Researcher: The target is a DUF86 domain-containing protein from Brevundimonas, or possibly one domain of it. The site is a largely helical surface that mixes hydrophobic and charged residues, and the binder is a nanobody.

Target sequence: MPLLSERDDDLALLDVMIEALDKVARYTAEVTADQFLASTLVQDAVALNFLVVGECANQLSNDAKMQAGDAPWPRIISLRNRIAHGYQFVDRLTIFGLAIEDADVLRATLGALRTELEAN

Starting nanobody: QVQLVESGGGLVQAGGSLRLSCAASGYTSSILIYGWFRQAPGKEREGVAAMLASDGRTLYADSVKGRFTISRDKGKNTVYLQMDSLKPEDTATYYCAALDRWSDDGDAYHWGQGTQVTVSS

Co-folded model of the target and the binder:
């Protein structure tokens, strides 16, 4: 059952990504920008979850990505590369900006894709 | 693509002030971070100040905190670095940078060509 196996793998990847984004939301709840920038613990926790999202997005099948063709897959995948290769001066502010501005939208996009793949 | 053009550099006495400008043009809607970096001769490029494009929150290097201020005029698509209480160690080429929300390995930043700041004692 090759097609069923690929679909089940994609659903599992989406579940991991959605959980990671839920953690990002929890970890940044009630945290100001100043508190985030002063806390390496929170910075590392958020960065790790974005790394997970990027790695899982890289592993998603092309068919799954094409079903959500409007999603910015190259940007999502590049989260892995940015975090894995450098965690420098501006990366702290970048990670906070992504957590506050983009994570909820990304979570909604992945949730919609998961629902679509599950129905098929 | 984004083009960045710096201006406002020059020679200034220690304790003086200078204001750098960075005019951004082209496709700027995906820019997440605007920043200033500097490089002194024989040293590696270092970050000085950064700002979230969306709401203006800032981050400063410890060496300039309290003396430098990054700001932005969204209407003119221009980013500024106000440099007060300048010291000789601030002497460097200053580069404006824009970090695209769309990033890949090594090419996440768009860079200006730099403007020289020289602080004499």
């Amino acid at each position: 059952m090759p097609l069923l196996s690929e679909r089940d793998d994609d659903l599992a990847l989406l579940d991991v990504m959605i959980e990671a984004l839920d953690k990002v939301a929890r970890y940044t709840a009630e945290v100001t920008a100043d508190q985030f920038l002063a806390s390496t613990l929170v910075q590392d926790a958020v960065a790790l979850n974005f790394l997970v999202v990027g790695e899982c997005a890289n592993q998603l099948s092309n068919d799954a990505k094409m079903q959500a063709g409007d999603a910015p897959w190259p940007r999502i995948i590049s989260l892995r590369n940015r975090i894995a290769h450098g965690y420098q001066f501006v990366d702290r502010l970048t990670i906070f900006g992504l957590a506050i501005e983009d994570a909820d939208v990304l979570r909604a996009t992945l949730g919609a894709l998961r629902t679509e793949l599950e129905a098929n | 693509q984004v083009q960045l053009v710096e201006s406002g550099g020059g020679l200034v006495q220690a304790g003086g002030s200078l204001r750098l400008s960075c005019a951004a043009s082209g496709y700027t809607s995906s820019i997440l971070i605007y920043g200033w970096f500097r490089q002194a001769p024989g040293k590696e490029r270092e970050g000085v100040a950064a700002m979230l494009a969306s709401d203006g929150r800032t981050l400063y290097a410890d060496s300039v905190k309290g003396r430098f201020t990054i700001s932005r005029d969204k209407g003119k698509n221009t980013v500024y670095l106000q440099m007060d209480s300048l010291k000789p160690e601030d002497t460097a080429t200053y580069y404006c940078a824009a970090l695209d929300r769309w990033s890949d390995d090594g090419d996440a930043y768009h860079w200006g060509q730099g403007t020289q700041v020289t602080v004499s004692s």

How does the starting design sit on the site?

Modeller: All structures and outcomes here are computed, with nothing measured experimentally. Numbering is sequential along each chain and follows no antibody scheme. The binder's Leu32 and Ile33 in CDR1, Leu52 in CDR2 and Leu99 in CDR3 cover a patch formed by target Val90, Leu93, Thr94, Gly97 and Leu98. Beside it, binder Arg101 forms salt bridges with target Glu101 and Asp102. Each step is compared with the parent sequence, meaning the best design so far.

Researcher: What does S103A do in CDR3?

Modeller: It scores below the parent sequence. Binder Ser103 only grazes target Pro74, Ser78 and Arg82, yet the alanine variant has no reliable placement. The hydroxyl may suit this polar edge, though such light contacts explain little.

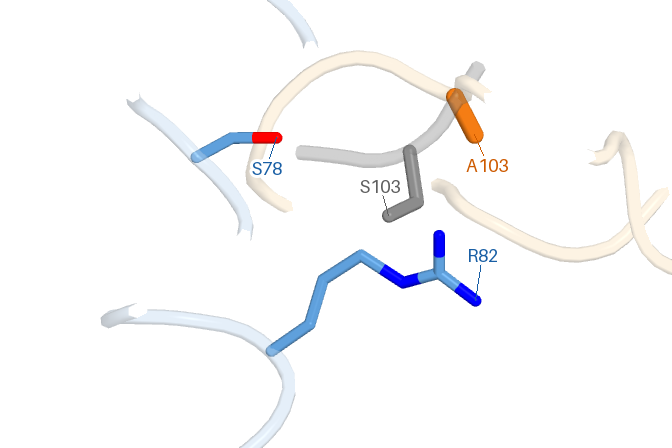
S103A is shown with the old side chain in gray, the new one in orange, and target Ser78 and Arg82 in blue. In every panel, a dashed line is a polar contact in that particular model; some don't hold up in repeat predictions, and the text doesn't count them.

Researcher: And W102E with S103Q?

Modeller: The pair scores below the parent sequence. Binder Trp102 rests against target Arg75, with Ser103 at the fringe. Glutamate could in principle pair with arginine, but no dependable pose supports that. Losing the aromatic ring may matter, although the glutamine could contribute too.

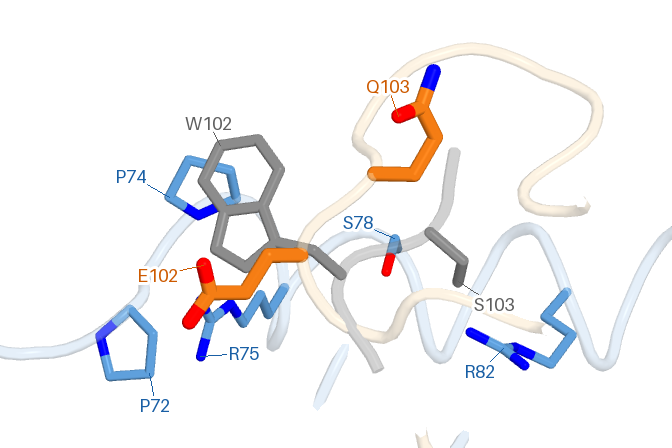
W102E and S103Q appear beside target Pro74, Arg75 and Arg82.

Researcher: How about A50Y and T58M in CDR2?

Modeller: Together they score far below the parent sequence. Binder Ala50 lightly touches target Phe89, Val90 and Leu93, while Thr58 brushes target Leu37. The new contacts are uncertain, but a tyrosine might crowd a space that accommodates a methyl group.

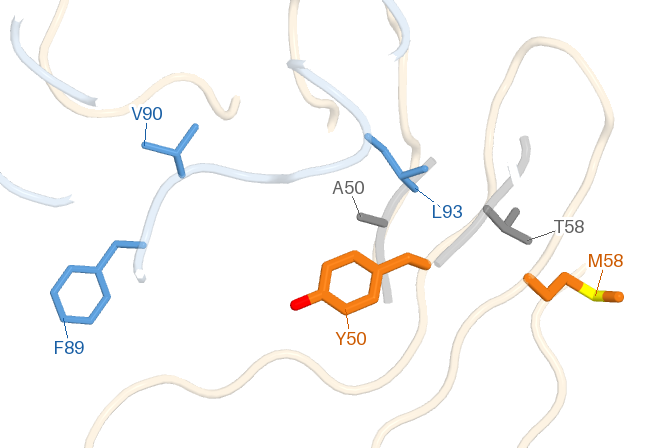
A50Y and T58M are drawn with target Phe89, Val90 and Leu93.

Researcher: What happens with L52W and D105N?

Modeller: This step scores far below the parent sequence. Binder Leu52 fits against target Leu93 and Gly97, whereas Asp105 in CDR3 has no consistent partner. Glycine lets a neighbour approach the helix closely, and tryptophan may be too bulky for that fit. With two substitutions and no trustworthy pose, this remains an inference.

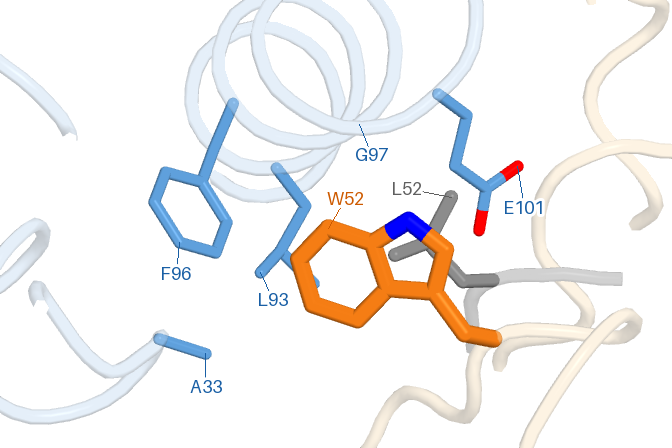
L52W is shown among target Leu93, Phe96, Gly97 and Glu101.

Researcher: What about I33E alone?

Modeller: It scores far below the parent sequence. Binder Ile33 nestles against target Val90, Leu93 and Thr94, and the glutamate variant finds no convincing position. The likely cost is burying a charge against a mostly nonpolar surface.

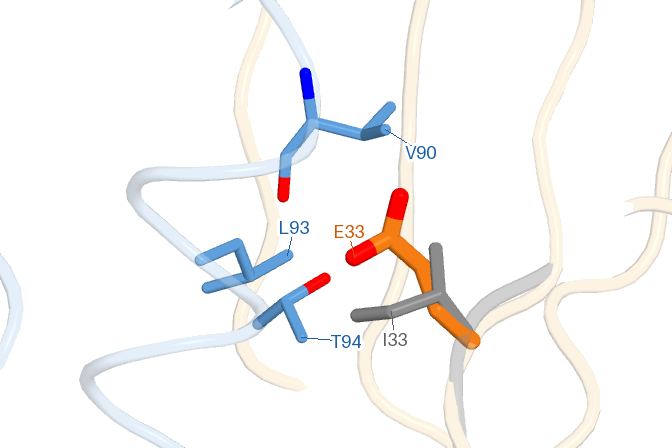
I33E appears with target Val90, Leu93 and Thr94.

Researcher: How does the combination of S30T, D100Q and S103G fare?

Modeller: Its score falls below the parent sequence's. Binder Ser30 in CDR1 makes no lasting contact, while Asp100 and Ser103 both skim target Arg82. Removing a negative charge near arginine or loosening CDR3 with glycine could hurt, but the variant's placement is unresolved and the causes cannot be separated.

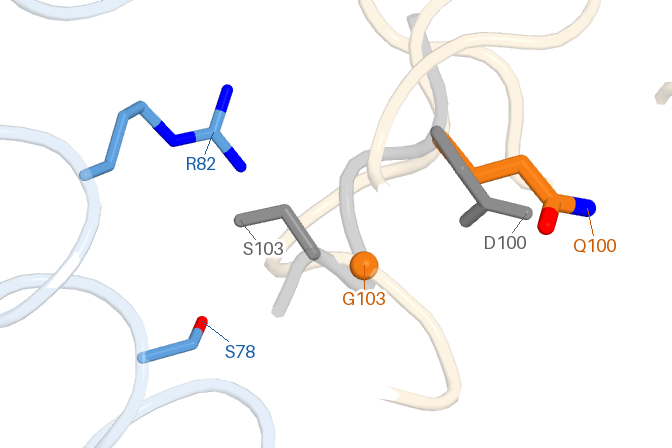
S103G and D100Q are drawn near target Ser78 and Arg82.

Researcher: And A50N, L99D and D105Y?

Modeller: Those score far below the parent sequence. Binder Leu99 lies against target Thr94, Ala50 borders the hydrophobic patch, and Asp105 has no regular contact. No clear pose emerges afterwards. Polar groups at binder positions 50 and 99 may be costly to strip of water, though no single substitution can be blamed.

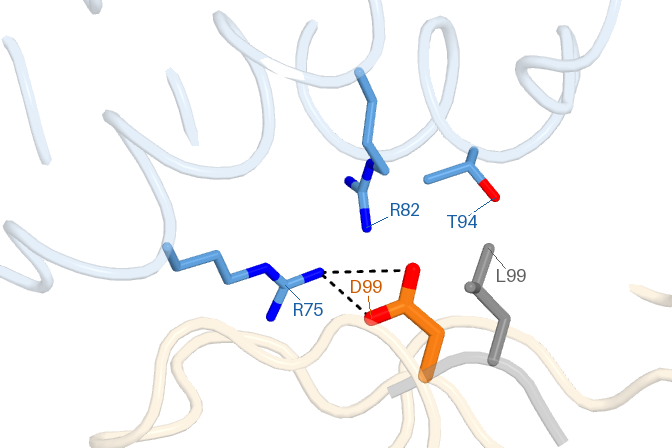
L99D is shown with target Arg75, Arg82 and Thr94.

Researcher: What comes of R101K with W102D?

Modeller: The variant scores below the parent sequence. Binder Arg101 bridges target Glu101 and Asp102, and binder Trp102 leans on target Arg75. Their replacements cannot be placed with confidence. Lysine keeps the charge but lacks arginine's broad hydrogen-bonding group, while aspartate gives up the ring, so either could be responsible.

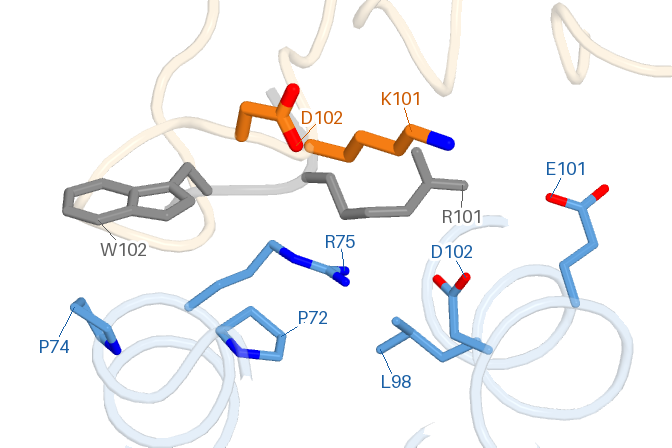
R101K and W102D appear alongside target Arg75, Glu101 and Asp102.

Researcher: Back in CDR2, what does R57L do?

Modeller: Leucine scores below the parent sequence. Binder Arg57 lies against target Ala33 and Phe96, so a hydrophobic replacement looks reasonable, yet it yields no settled pose. The contacts do not explain this result.

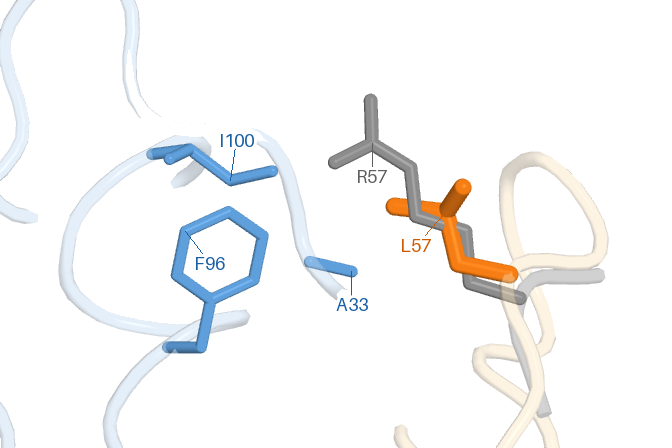
R57L is drawn with target Ala33, Phe96 and Ile100.

Researcher: And R57S?

Modeller: Serine scores above the parent sequence and is carried forward. Arginine's packing against target Ala33 and Phe96 gives way to light contact with target Ala33 and Leu93. Elsewhere, binder Trp102 gains contact with target Pro72, and binder Asp55 no longer sits close to the similarly charged target Glu101. Given the leucine result, a smaller side chain may be what lets the binder settle more comfortably.

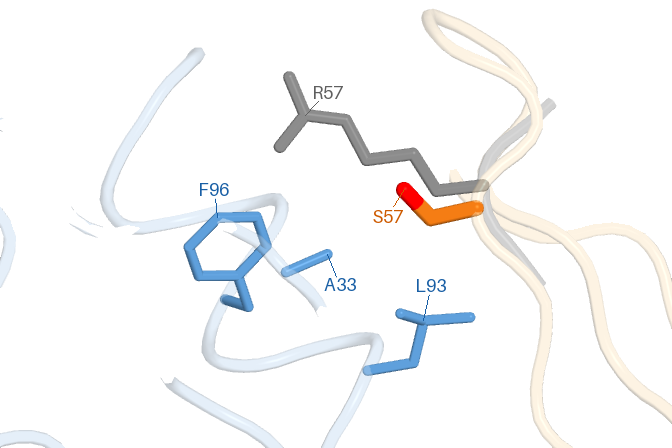
R57S is shown beside target Ala33, Leu93 and Phe96.

Researcher: What about L32V and L59I?

Modeller: They score far below the new parent sequence. Binder Leu32 covers target Thr94, Gly97 and Leu98, and Leu59 in CDR2 meets target Phe89. Both replacements stay hydrophobic but branch closer to the backbone, and valine is shorter. Shape or reach may be the problem, though there is no reliable pose to confirm it.

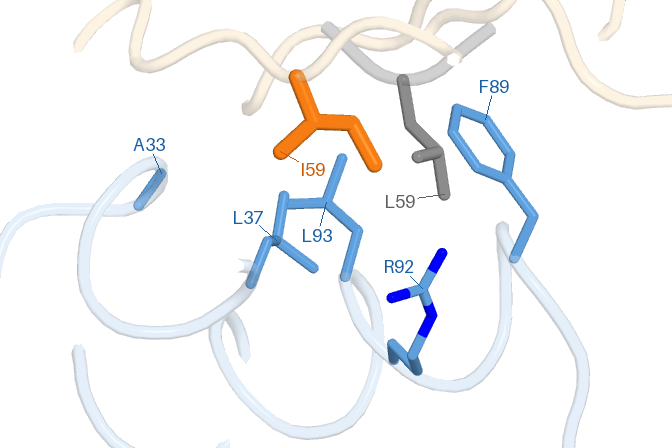
L59I appears with target Leu37, Phe89 and Leu93.

Researcher: How does M51F do?

Modeller: This substitution scores far below the parent sequence. Binder Met51 in CDR2 hardly reaches target Leu93, so direct contact explains little, and the variant's position is uncertain. A rigid ring might disturb the nanobody's own packing beside Leu52.

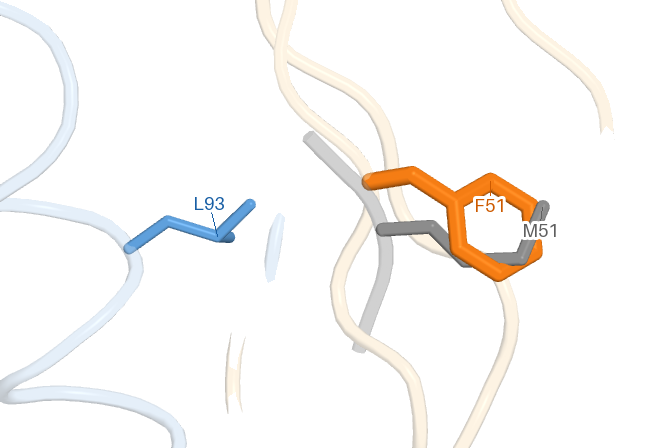
M51F is drawn with target Leu93.

Researcher: And L32F paired with L52N?

Modeller: That pairing scores below the parent sequence. Binder Phe32 keeps leucine's contacts with target Thr94, Gly97 and Leu98. Binder Asn52 gains a hydrogen bond to target Glu101 but loses the packing against target Leu93 and Gly97. The bond may not repay the lost hydrophobic cover, although phenylalanine's effect is not isolated.

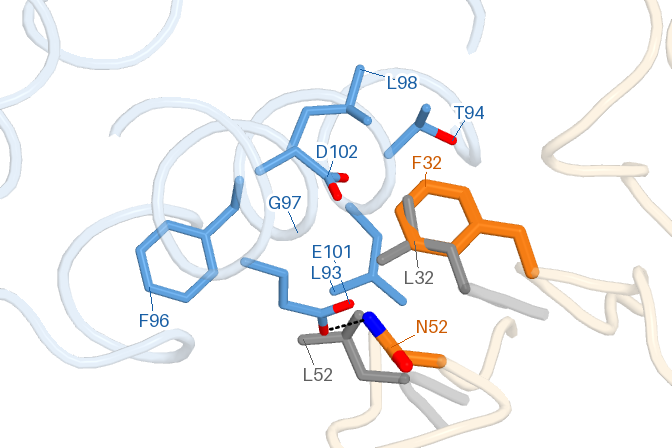
L32F and L52N are shown with target Leu93, Thr94, Gly97, Leu98 and Glu101.

Researcher: What follows from T58R and A108F?

Modeller: A score far below the parent sequence's. Binder Thr58 only brushes target Leu37, and Ala108 in CDR3 has no stable contact. Both replacements add bulk that could crowd the interface or reshape a loop, but without a credible pose the cause stays open.

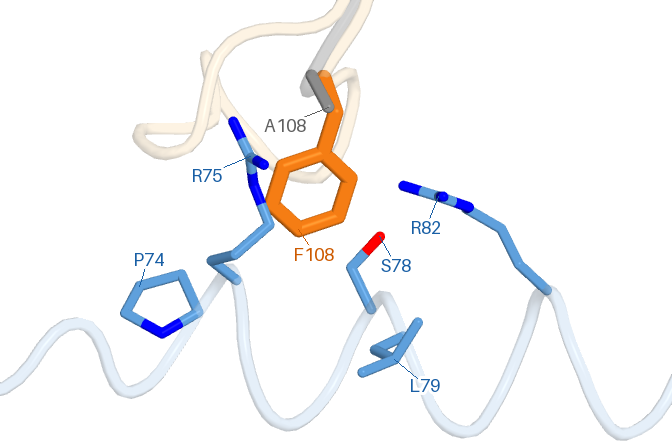
A108F appears near target Arg75, Ser78, Leu79 and Arg82.

Researcher: How about S57G, L59S and A108S?

Modeller: This step scores above the parent sequence, and all three are kept. Binder Gly57 retains serine's light touch on target Ala33 and Leu93. Binder Ser59 still meets target Phe89, as leucine does, and adds target Leu93, while position 108 now grazes target Arg82. Framework Ala61 also reaches target Phe89, binder Trp102 meets target Leu106, and binder Ser103 hydrogen-bonds to target Arg82. Smaller CDR2 side chains may allow a closer approach, but the credit belongs to the set.

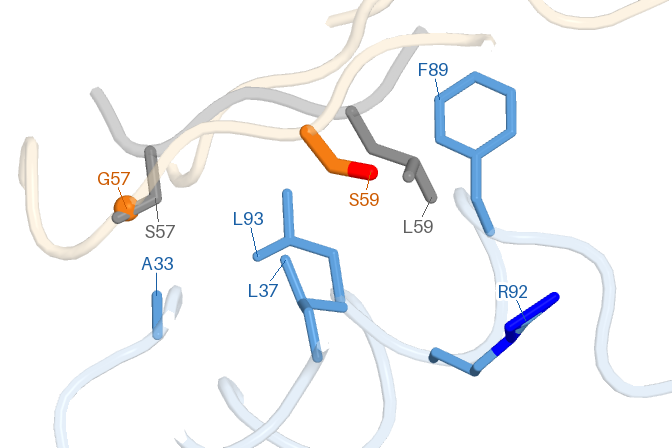
L59S and S57G are drawn with target Ala33, Phe89 and Leu93.

Researcher: What do W102Y and S108G do?

Modeller: They score above the parent sequence and are both retained. Binder Trp102 contacts target Arg75, Leu79, Leu98, Asp102 and Leu106, whereas Tyr102 lies on the target's loop residues Ala71 and Pro72. Binder position 108 shifts its faint contact from target Arg82 to Arg75, and binder Ser103 loses its hydrogen bond to target Arg82. In exchange, target Arg75 gains packing from binder Leu99 and a backbone hydrogen bond with binder Asp100, while binder Arg101 reaches target Pro72. A smaller ring and a flexible glycine may together let CDR3 rearrange.

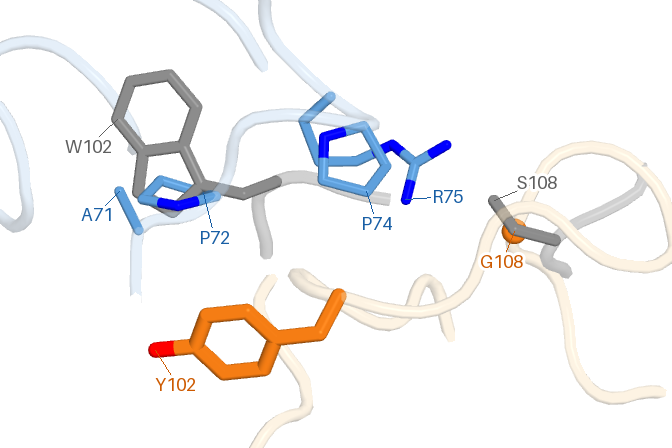
W102Y and S108G are shown with target Ala71, Pro72, Pro74 and Arg75.

Researcher: Which design is best overall?

Modeller: The one carrying R57G, L59S, W102Y and A108G relative to the start. It scores far above the starting design, and its interface is predicted with confidence.

Final nanobody: QVQLVESGGGLVQAGGSLRLSCAASGYTSSILIYGWFRQAPGKEREGVAAMLASDGGTSYADSVKGRFTISRDKGKNTVYLQMDSLKPEDTATYYCAALDRYSDDGDGYHWGQGTQVTVSS

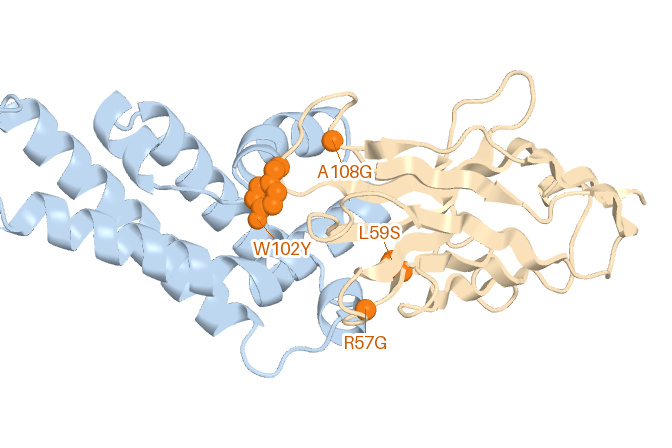
The whole final complex has the target in pale blue, the binder in pale orange, and side chains that differ from the start as orange spheres.

Researcher: So what does this target want from a binder?

Modeller: The predictions favor aliphatic side chains over the target helix from Val90 to Leu98, supplied by binder Leu32, Ile33, Leu52 and Leu99, with a small Ala50 alongside. The target's acidic edge is matched by binder Arg101, which pairs with target Glu101 and Asp102, and by binder Ser54, which hydrogen-bonds to that glutamate.

They also favor a small residue at binder position 57 and, on evidence from combined substitutions, small residues at 59 and 108 with tyrosine at 102. In that arrangement, target Arg75 is held by backbone hydrogen bonds with binder Asp100 and Ser103 and a salt bridge with binder Asp104.

The predictions argue against a negative charge at binder position 33, phenylalanine at 51 and leucine at 57. Less directly, they discourage bulky or polar replacements at 50 and 52, acids at 99 and 102, and assuming that one branched hydrophobic side chain can stand in for another.